# Editing a minibinder against a CopY family regulator

The target is a CopY family transcriptional regulator from Pseudomonadota.

Target sequence: MDGLSRREREIINVLYRVGQATAAQVQEQLADPPSYTTVRTLLTILEGKGHVHHRVDGSRYVYEPAVAREHMGARAVETLLSTFYDNSVELMIAGMLDREEVPAEELDRLAEMIARARKDGR

Starting binder: MSKLELIITLLGRLAASLQRSKKPTSRIIGILLYPLSKYVKRNGDKFSDEELSRQIDAVDRHVQKMRRRIANGEIPPNANN

Computed backbone of the complex, before any changes:
């Protein structure tokens, strides 16, 4: 998410978390929210930068992340792998585990899955 | 479960765990891991058996590293922030 201000990143994070939202819904989800007009302006800026898209739903715009709309799974993965992980799925997974976001119970389950797969002749 | 299926399952579980994080950046990464698992599934025949084994070994090493850090008191057992 290069070239984004702090507020722009916060808005995109809301959209990724909720999937899609009106400007009012984005405002409701922000900590210490700016004015509605400011949120609208930031969404317009993000759309101009290619980070969000909108559609019309009745009388209101509904915004969503450009990545989710295009669902550029392969292209997004290739960009992430080439830019940040040297085309290594291993390094990407390692980076995620090192963020310390995985509960101990899930780590145990992952370890058990790997151990079980190795016993089954892998 | 094949080695490819194991990797896809590991990515999916990790993605789900990160999507539950209180950190917005981690939630974004968890969302992006879904396309990564689809990429691996669609392109599974491009990975040799040796490469899949190396990836699984590397994941195991990182999982064991994090488990040791929890056991040593270096991080809390509930790593959600």
């Amino acid at each position: 998410m290069d070239g984004l201000s702090r507020r722009e990143r916060e808005i995109i994070n809301v959209l990724y978390r909720v999937g899609q939202a009106t400007a009012a819904q984005v405002q409701e989800q922000l900590a210490d929210p700016p004015s509605y007009t400011t949120v609208r302006t930031l969404l317009t800026i993000l759309e101009g930068k290619g980070h969000v898209h909108h559609r019309v739903d009745g009388s209101r715009y509904v915004y969503e992340p450009a990545v989710a709309r295009e669902h550029m799974g392969a292209r997004a993965v290739e960009t992430l792998l080439s830019t940040f992980y040297d085309n290594s799925v291993e390094l990407m997974i390692a980076g995620m585990l090192d963020r310390e976001e995985v509960p101990a119970e899930e780590l145990d389950r992952l370890a058990e899955m790997i151990a079980r797969a190795r016993k089954d002749g892998r | 479960m094949s080695k490819l299926e194991l990797i896809i399952t590991l990515l999916g579980r990790l993605a789900a765990s990160l999507q539950r994080s209180k950190k917005p950046t981690s939630r974004i990464i968890g969302i992006l891991l879904y396309p990564l698992s689809k990429y691996v599934k669609r392109n599974g025949d491009k990975f040799s058996d040796e490469e899949l084994s190396r990836q699984i070994d590397a994941v195991d090493r990182h999982v064991q590293k994090m488990r040791r850090r929890i056991a040593n008191g270096e991080i809390p057992p509930n790593a959600n922030n």

Nothing here is measured in a lab: every structure and every outcome is a computer prediction.

1. If the binder is given D60E+R67D, it is predicted to bind worse, so the starting design remains the parent, the best design so far. In the binder's third helix, Asp60 forms a salt bridge with target Arg118, and Arg67 forms one with target Asp108. The variant has no reliable placement on the target. Glu60 keeps its charge, but Asp67 would face another acid, a plausible source of repulsion.

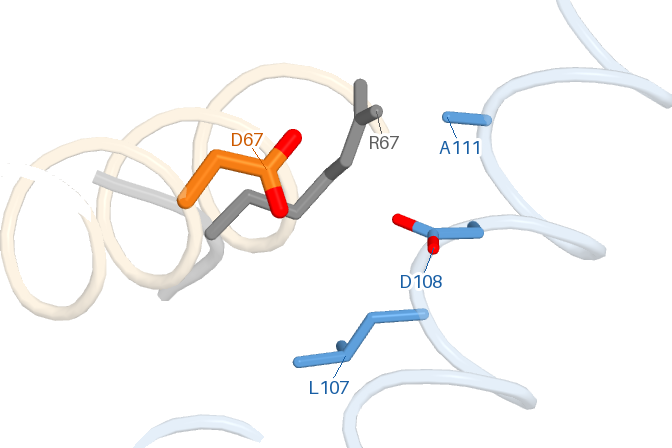
R67D on the parent's pose near target Leu107, Asp108 and Ala111, with the old side chain gray, the new one orange and target residues blue. Only one of the repeated predictions is pictured each time, with dashes for its possible hydrogen bonds; the description keeps to bonds found in a majority of the models.

2. If M1F+L14R+S17H goes ahead, the parent is expected to remain the better binder. Binder Leu14, in the first helix, lies against target Ile93 and Met96, while binder Met1 and Ser17 make little contact. No convincing complex emerges. Arginine may be a poor fit among those nonpolar side chains, though the other edits could contribute.

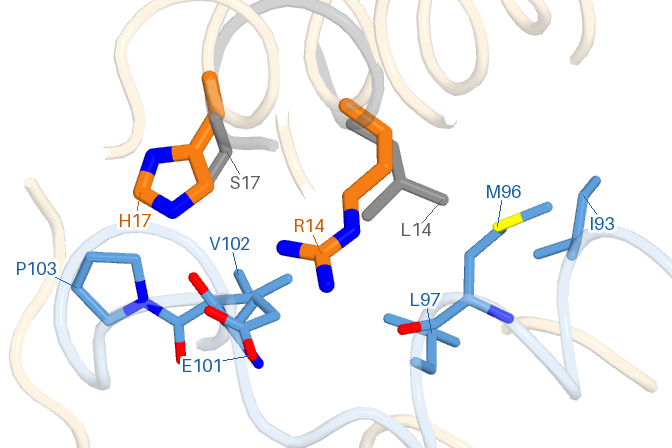
L14R and S17H on the parent's pose near target Ile93, Met96, Leu97 and Glu101.

3. Under L33P+Y39H, predicted binding is better, and this variant becomes the parent. In the binder's second helix, Pro33 keeps the leucine's contacts with target Met92 and Met96. His39 gives up the tyrosine's contacts with target Val77, Glu78 and Leu81 and only grazes Asn87. Those changes hardly explain a gain. It may arise in the first helix, where binder Ile7 now reaches target Val89 and binder Leu14 adds target Leu97 and Val102.

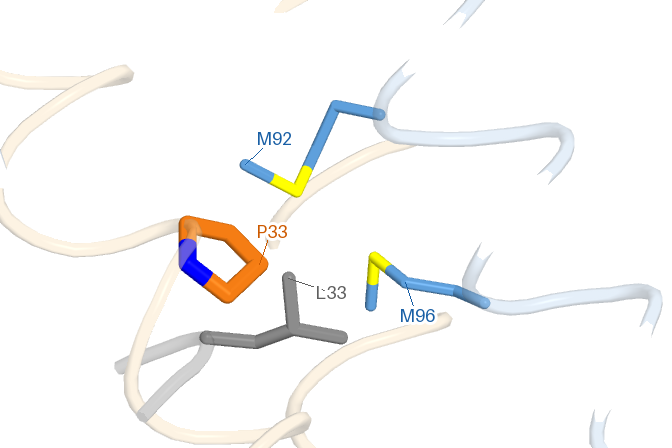
L33P beside target Met92 and Met96.

4. Carrying L11M+I56S+A79I, the binder is predicted to bind far less readily. In the parent, binder Leu11 rests on target Val89 and Ile93, binder Ile56 skims target Ile114 and Arg118, and binder Ala79, in the tail, meets target Glu101. The variant's position is uncertain. Reshaping one hydrophobic contact and making another polar could both be costly.

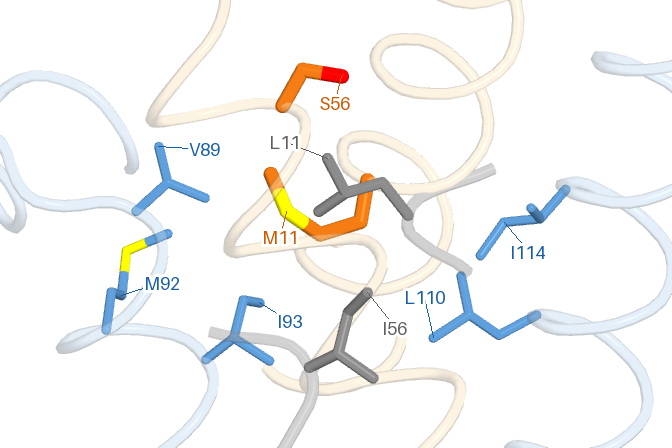
L11M and I56S near target Val89, Ile93, Leu110 and Ile114.

5. P35I is expected to make a worse binder. In the binder's second helix, Pro35 only brushes target Val77, whereas isoleucine packs against it. However, binder Leu14 loses target Leu97 and Val102, and binder Leu18 loses target Arg99. The local gain seems to be outweighed by losses along the first helix.

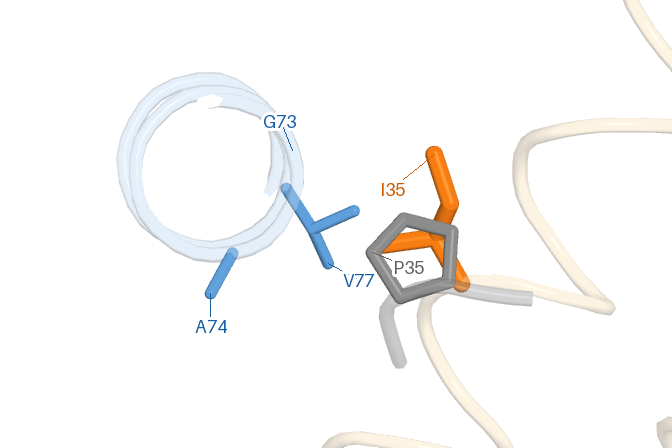
P35I near target Gly73, Ala74 and Val77, with the parent laid onto the new pose.

6. With P35W+A58N+D60Q in place, the binder is predicted to underperform the parent. Binder Trp35 covers target Gly73 and Val77, and binder Asn58 keeps the alanine's contact with target Glu90. Binder Gln60 reduces the salt bridge with target Arg118 to a hydrogen bond. The binder also shifts, taking its Leu14 off target Ile93 and Leu97, so either the lost charge or the lost packing could matter.

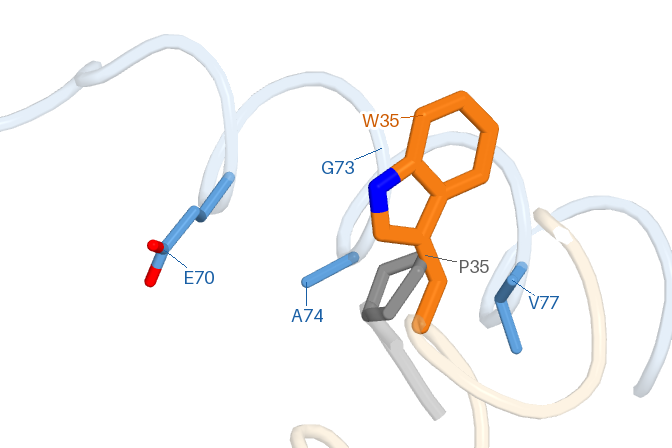
P35W near target Glu70, Gly73, Ala74 and Val77, with the parent laid onto the new pose.

7. Given L6V+L14A, the binder is expected to bind far worse. Both edits shorten side chains in its first helix. Binder Leu6 touches target Met113, and binder Leu14 spans target Ile93, Met96, Leu97, Val102 and Leu110. No dependable binding mode remains. Alanine presumably cannot fill that hydrophobic patch, although its effect cannot be separated from the valine's.

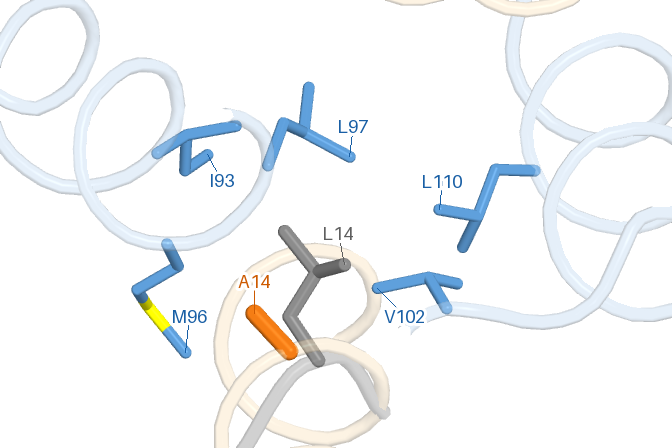
L14A on the parent's pose among target Ile93, Met96, Leu97, Val102 and Leu110.

8. If Q55E+D60F+N81L goes ahead, the parent is expected to be by far the better binder. Binder Gln55 hydrogen-bonds to the target backbone at Val89 and Glu90, while binder Asn81 has no lasting contact. The variant finds no reliable position. Glutamate lacks glutamine's hydrogen-bond donor and would bring negative charge near target Glu90, and binder Phe60 cannot form a salt bridge with target Arg118.

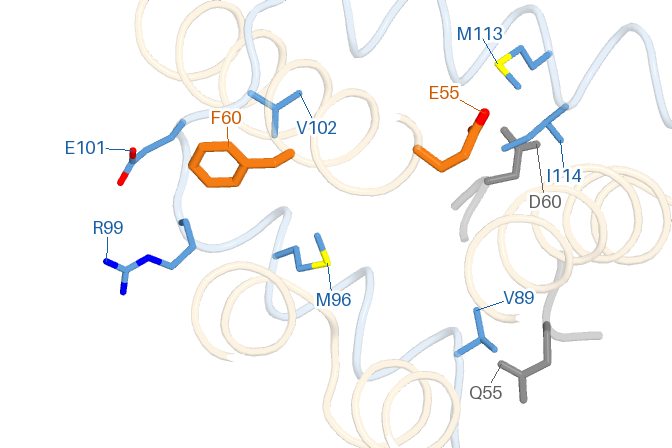
D60F and Q55E on the parent's pose, with target residues including Val89, Met113 and Ile114.

9. Under L14E+L18V+D60P, predicted binding is far worse. The complex is too uncertain to read, but the old contacts suggest reasons. Binder Glu14 puts a charge into the hydrophobic patch, and binder Val18 shortens a side chain that reached target Met96 and Arg99. Binder Pro60 removes the bridge to target Arg118 and may distort the third helix.

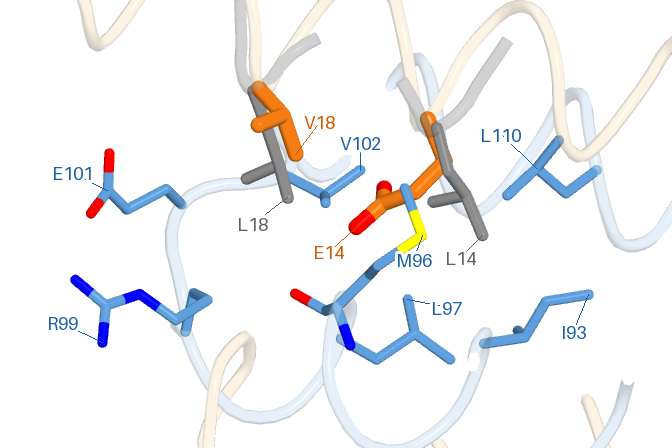
L14E and L18V on the parent's pose near target Ile93, Met96, Leu97 and Arg99.

10. Carrying H39K+Q55F+R69K, the binder is predicted to bind less readily. Its Lys39 gains a salt bridge with target Glu78. However, binder Phe55 gives up the glutamine's hydrogen bonds to the target backbone and hardly reaches Val89, and binder Lys69 fails to keep the arginine's bridge to target Glu100. One new charge pair apparently does not offset these losses.

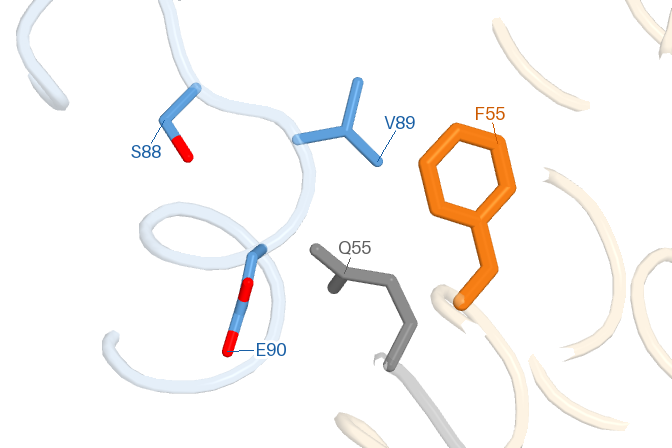
Q55F beside target Ser88, Val89 and Glu90.

11. K23E+P33W+P77E is expected to give a worse binder. Binder loop residue 23 swaps a salt bridge with target Glu101 for one with target Arg99. Binder Glu77 keeps the backbone hydrogen bond to target Ala104, which needs no particular side chain. The clearest loss is at binder Trp33, which no longer holds target Met92 and Met96, perhaps because it is too bulky to settle there.

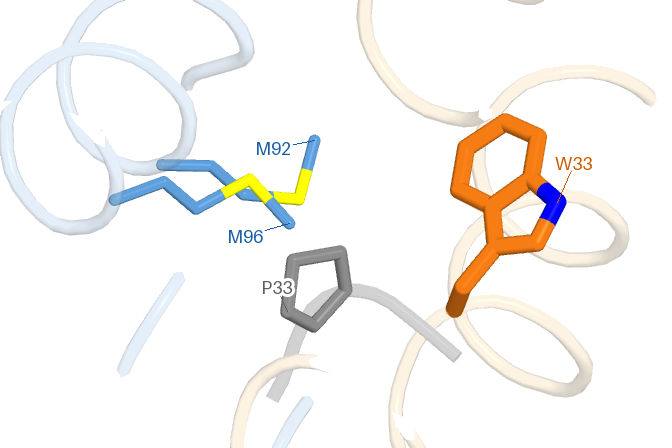
P33W near target Met92 and Met96.

12. With V63G in place, the binder is predicted to fall far short of the parent. Val63, in its third helix, nestles against target Leu107, Leu110 and Ala111, and this edit alone leaves no convincing complex. Glycine removes the nonpolar side chain and also favors a helix less, so both packing and helix stability may suffer.

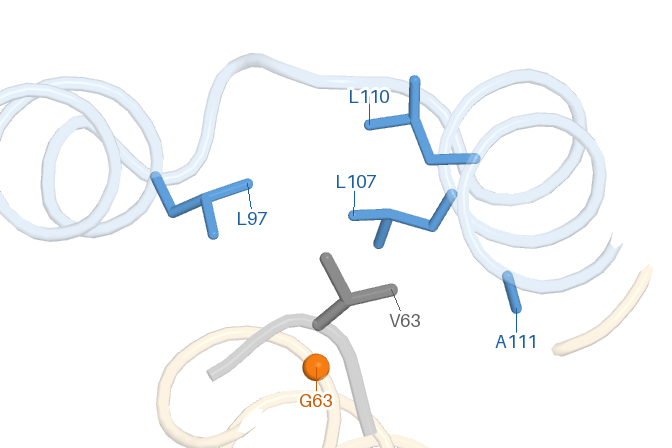
V63G on the parent's pose near target Leu97, Leu107, Leu110 and Ala111.

13. If the binder is given M66R, it is predicted to bind worse. Its Met66, in the third helix, lies against target Leu97, Glu100 and Leu107. Arginine keeps Leu107 and hydrogen-bonds to the target backbone at Leu97 and Arg99. The binder shifts, and its Arg69 and Ile75 both lose target Glu100. Satisfying the charged group seems to come at the expense of neighboring contacts.

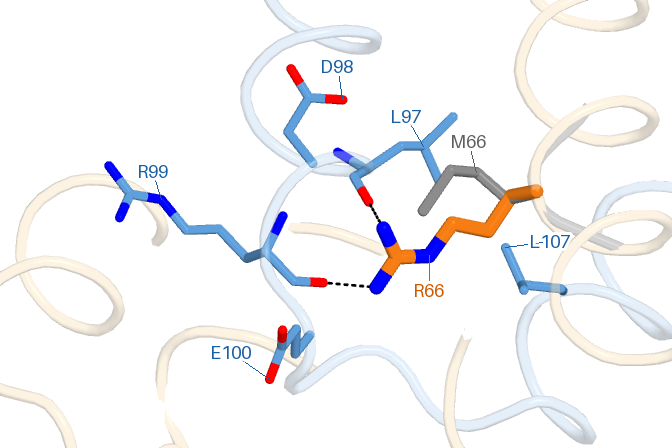
M66R near target Leu97, Arg99, Glu100 and Leu107, with the parent laid onto the new pose.

14. If P35I+I70E goes ahead, the parent is expected to stay the better binder. Binder Ile35 now contacts target Val77, Glu78 and Leu81, but binder Glu70 largely loses the isoleucine's hold on target Ala104. The binder moves, and its Leu14 and Leu18 lose the same partners as in step 5. P35I alone already does worse, so the cost of I70E is unclear.

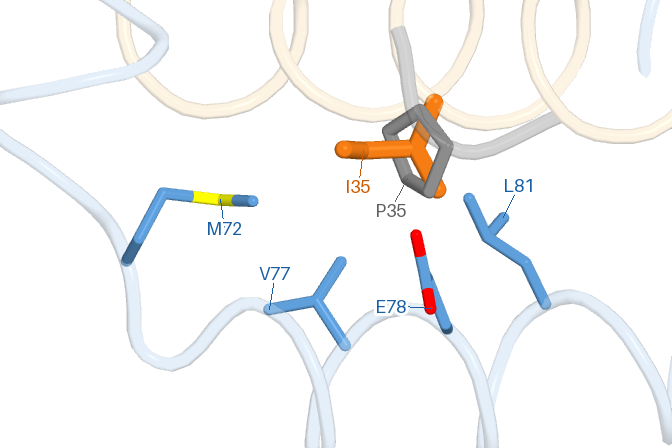
P35I near target Met72, Val77, Glu78 and Leu81, with the parent laid onto the new pose.

15. Under S26E+D57Q, predicted binding is worse. Ser26, in the binder's second helix, hydrogen-bonds to target Arg99 and Glu101. Glutamate forms a salt bridge with the arginine but sits close to the like charge of Glu101. Binder Gln57 meanwhile loses the aspartate's bridge to target Arg118. The repulsion, the lost bridge or both may be responsible.

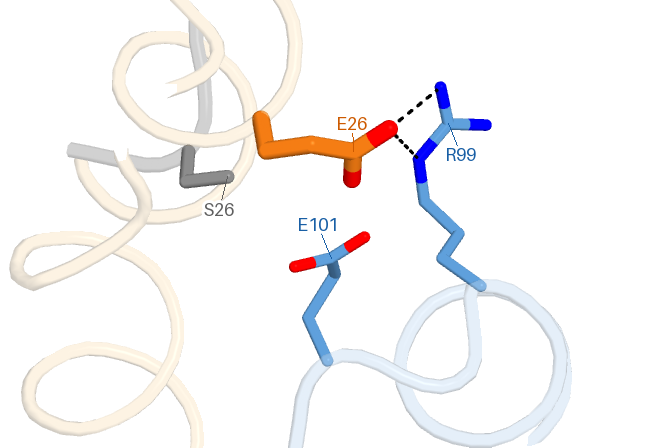
S26E beside target Arg99 and Glu101.

16. Carrying L10W+H39T+M66Y, the binder is predicted to bind far less readily. In the parent, binder Leu10 fits against target Leu110 and Ile114, binder Met66 lies on target Leu97, Glu100 and Leu107, and binder His39 makes little contact. The variant cannot be placed reliably. Two large aromatic side chains may crowd sites that suit slimmer ones.

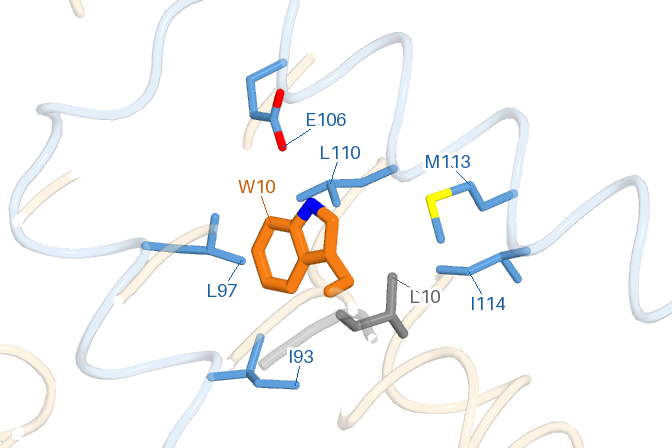
L10W on the parent's pose near target Leu97, Leu110, Met113 and Ile114.

17. P35I+S53D+H62F is expected to give a far better binder, and it becomes the parent. In the binder's third helix, His62 hydrogen-bonds to target Glu90 and touches Ala94. Phe62 instead packs against target Leu97, Glu100 and Val102. The binder shifts, its Leu18 and Ser26 engage target Glu100, and its Leu14 leaves target Ile93 and Met96. Binder Ile35 meets target Val77, while binder residue 53 stays out of contact. Burial of the phenyl ring is a plausible explanation, but no variant tests H62F alone.

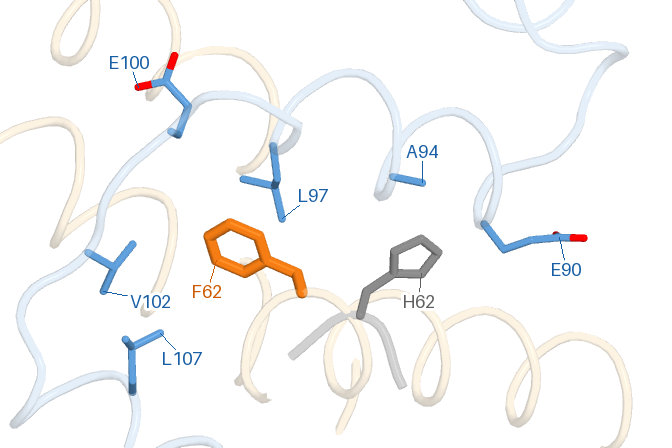
H62F near target Glu90, Ala94, Leu97, Glu100 and Val102.

18. With M66R in place, the binder is predicted to fall far behind its new parent. Binder Met66 now rests on target Leu107. Arginine keeps that contact and again reaches for the target backbone, this time at Leu97 and Asp98. The binder shifts, its Leu11 losing target Ile93 and its Leu36 losing target Met96. As in step 13, the new hydrogen bonds do not seem to repay the disruption.

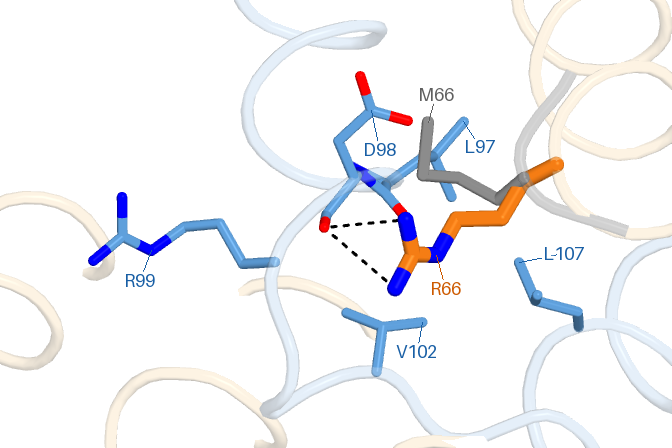
M66R near target Leu97, Asp98 and Leu107, with the parent laid onto the new pose.

19. If the binder is given P33L, it is predicted to bind better, and the edit is kept. Binder Pro33 touches target Met96, while the restored leucine also reaches Leu97. Nearby, binder Ile29 gains target Met96, although binder Leu36 loses it. Leucine probably fills this nonpolar site more fully and suits a helix better. This hints that step 3 owed its gain to Y39H, though the surroundings have since changed.

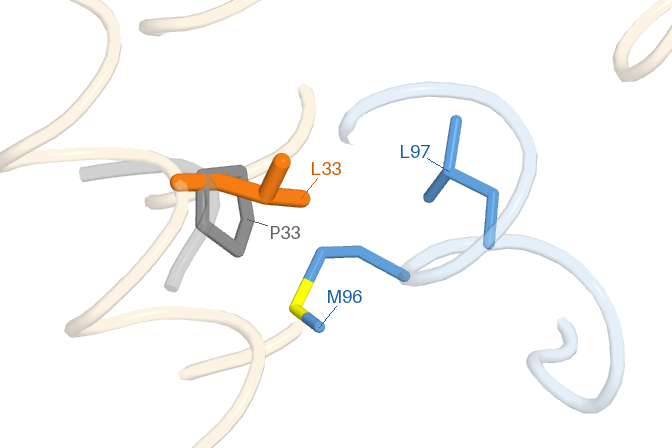
P33L beside target Met96 and Leu97.

The best design is the one from step 19, which differs from the start by P35I+Y39H+S53D+H62F. It is predicted to bind far better than the starting binder, with a confidently modelled interface.

Final binder: MSKLELIITLLGRLAASLQRSKKPTSRIIGILLYILSKHVKRNGDKFSDEELDRQIDAVDRFVQKMRRRIANGEIPPNANN

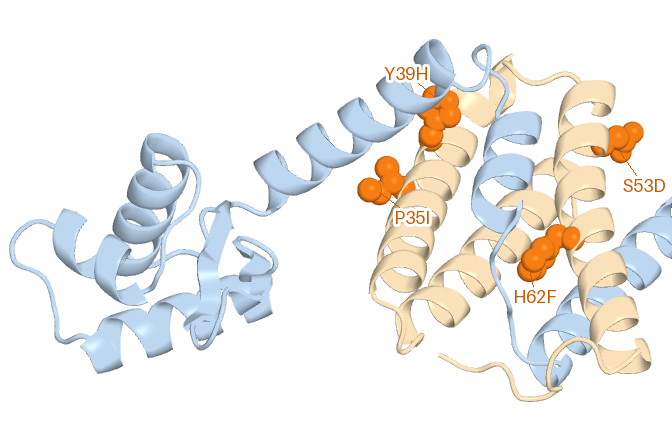
The final complex, with the target pale blue, the binder pale orange and side chains that differ from the start as orange spheres.

The predictions favor hydrophobic side chains of the right size along the target's nonpolar face. Binder Leu6, Leu10 and Leu14 cover target Leu110, Met113 and Ile114 between them, and binder Leu33 and Phe62 converge on target Leu97. Single edits support valine over glycine at binder position 63 and methionine over arginine at 66, both against target Leu107, and leucine over proline at 33.

Around that core, the predictions favor complementary charges. Binder Asp57 and Asp60 pair with target Arg118, binder Arg67 with target Asp108, binder Arg13 with target Glu106, and binder Arg54 and Arg61 with target Glu90. Every variant that changes binder residue 57, 60 or 67 fares worse, though always alongside other edits.

The predictions argue against charged or much smaller residues at binder position 14, tryptophan at 10 or 33, and acids placed beside target acids, again on evidence from combined edits. They also discourage adding a contact that pulls others apart: binder Ile35 is unfavorable alone and is retained only together with Asp53 and Phe62.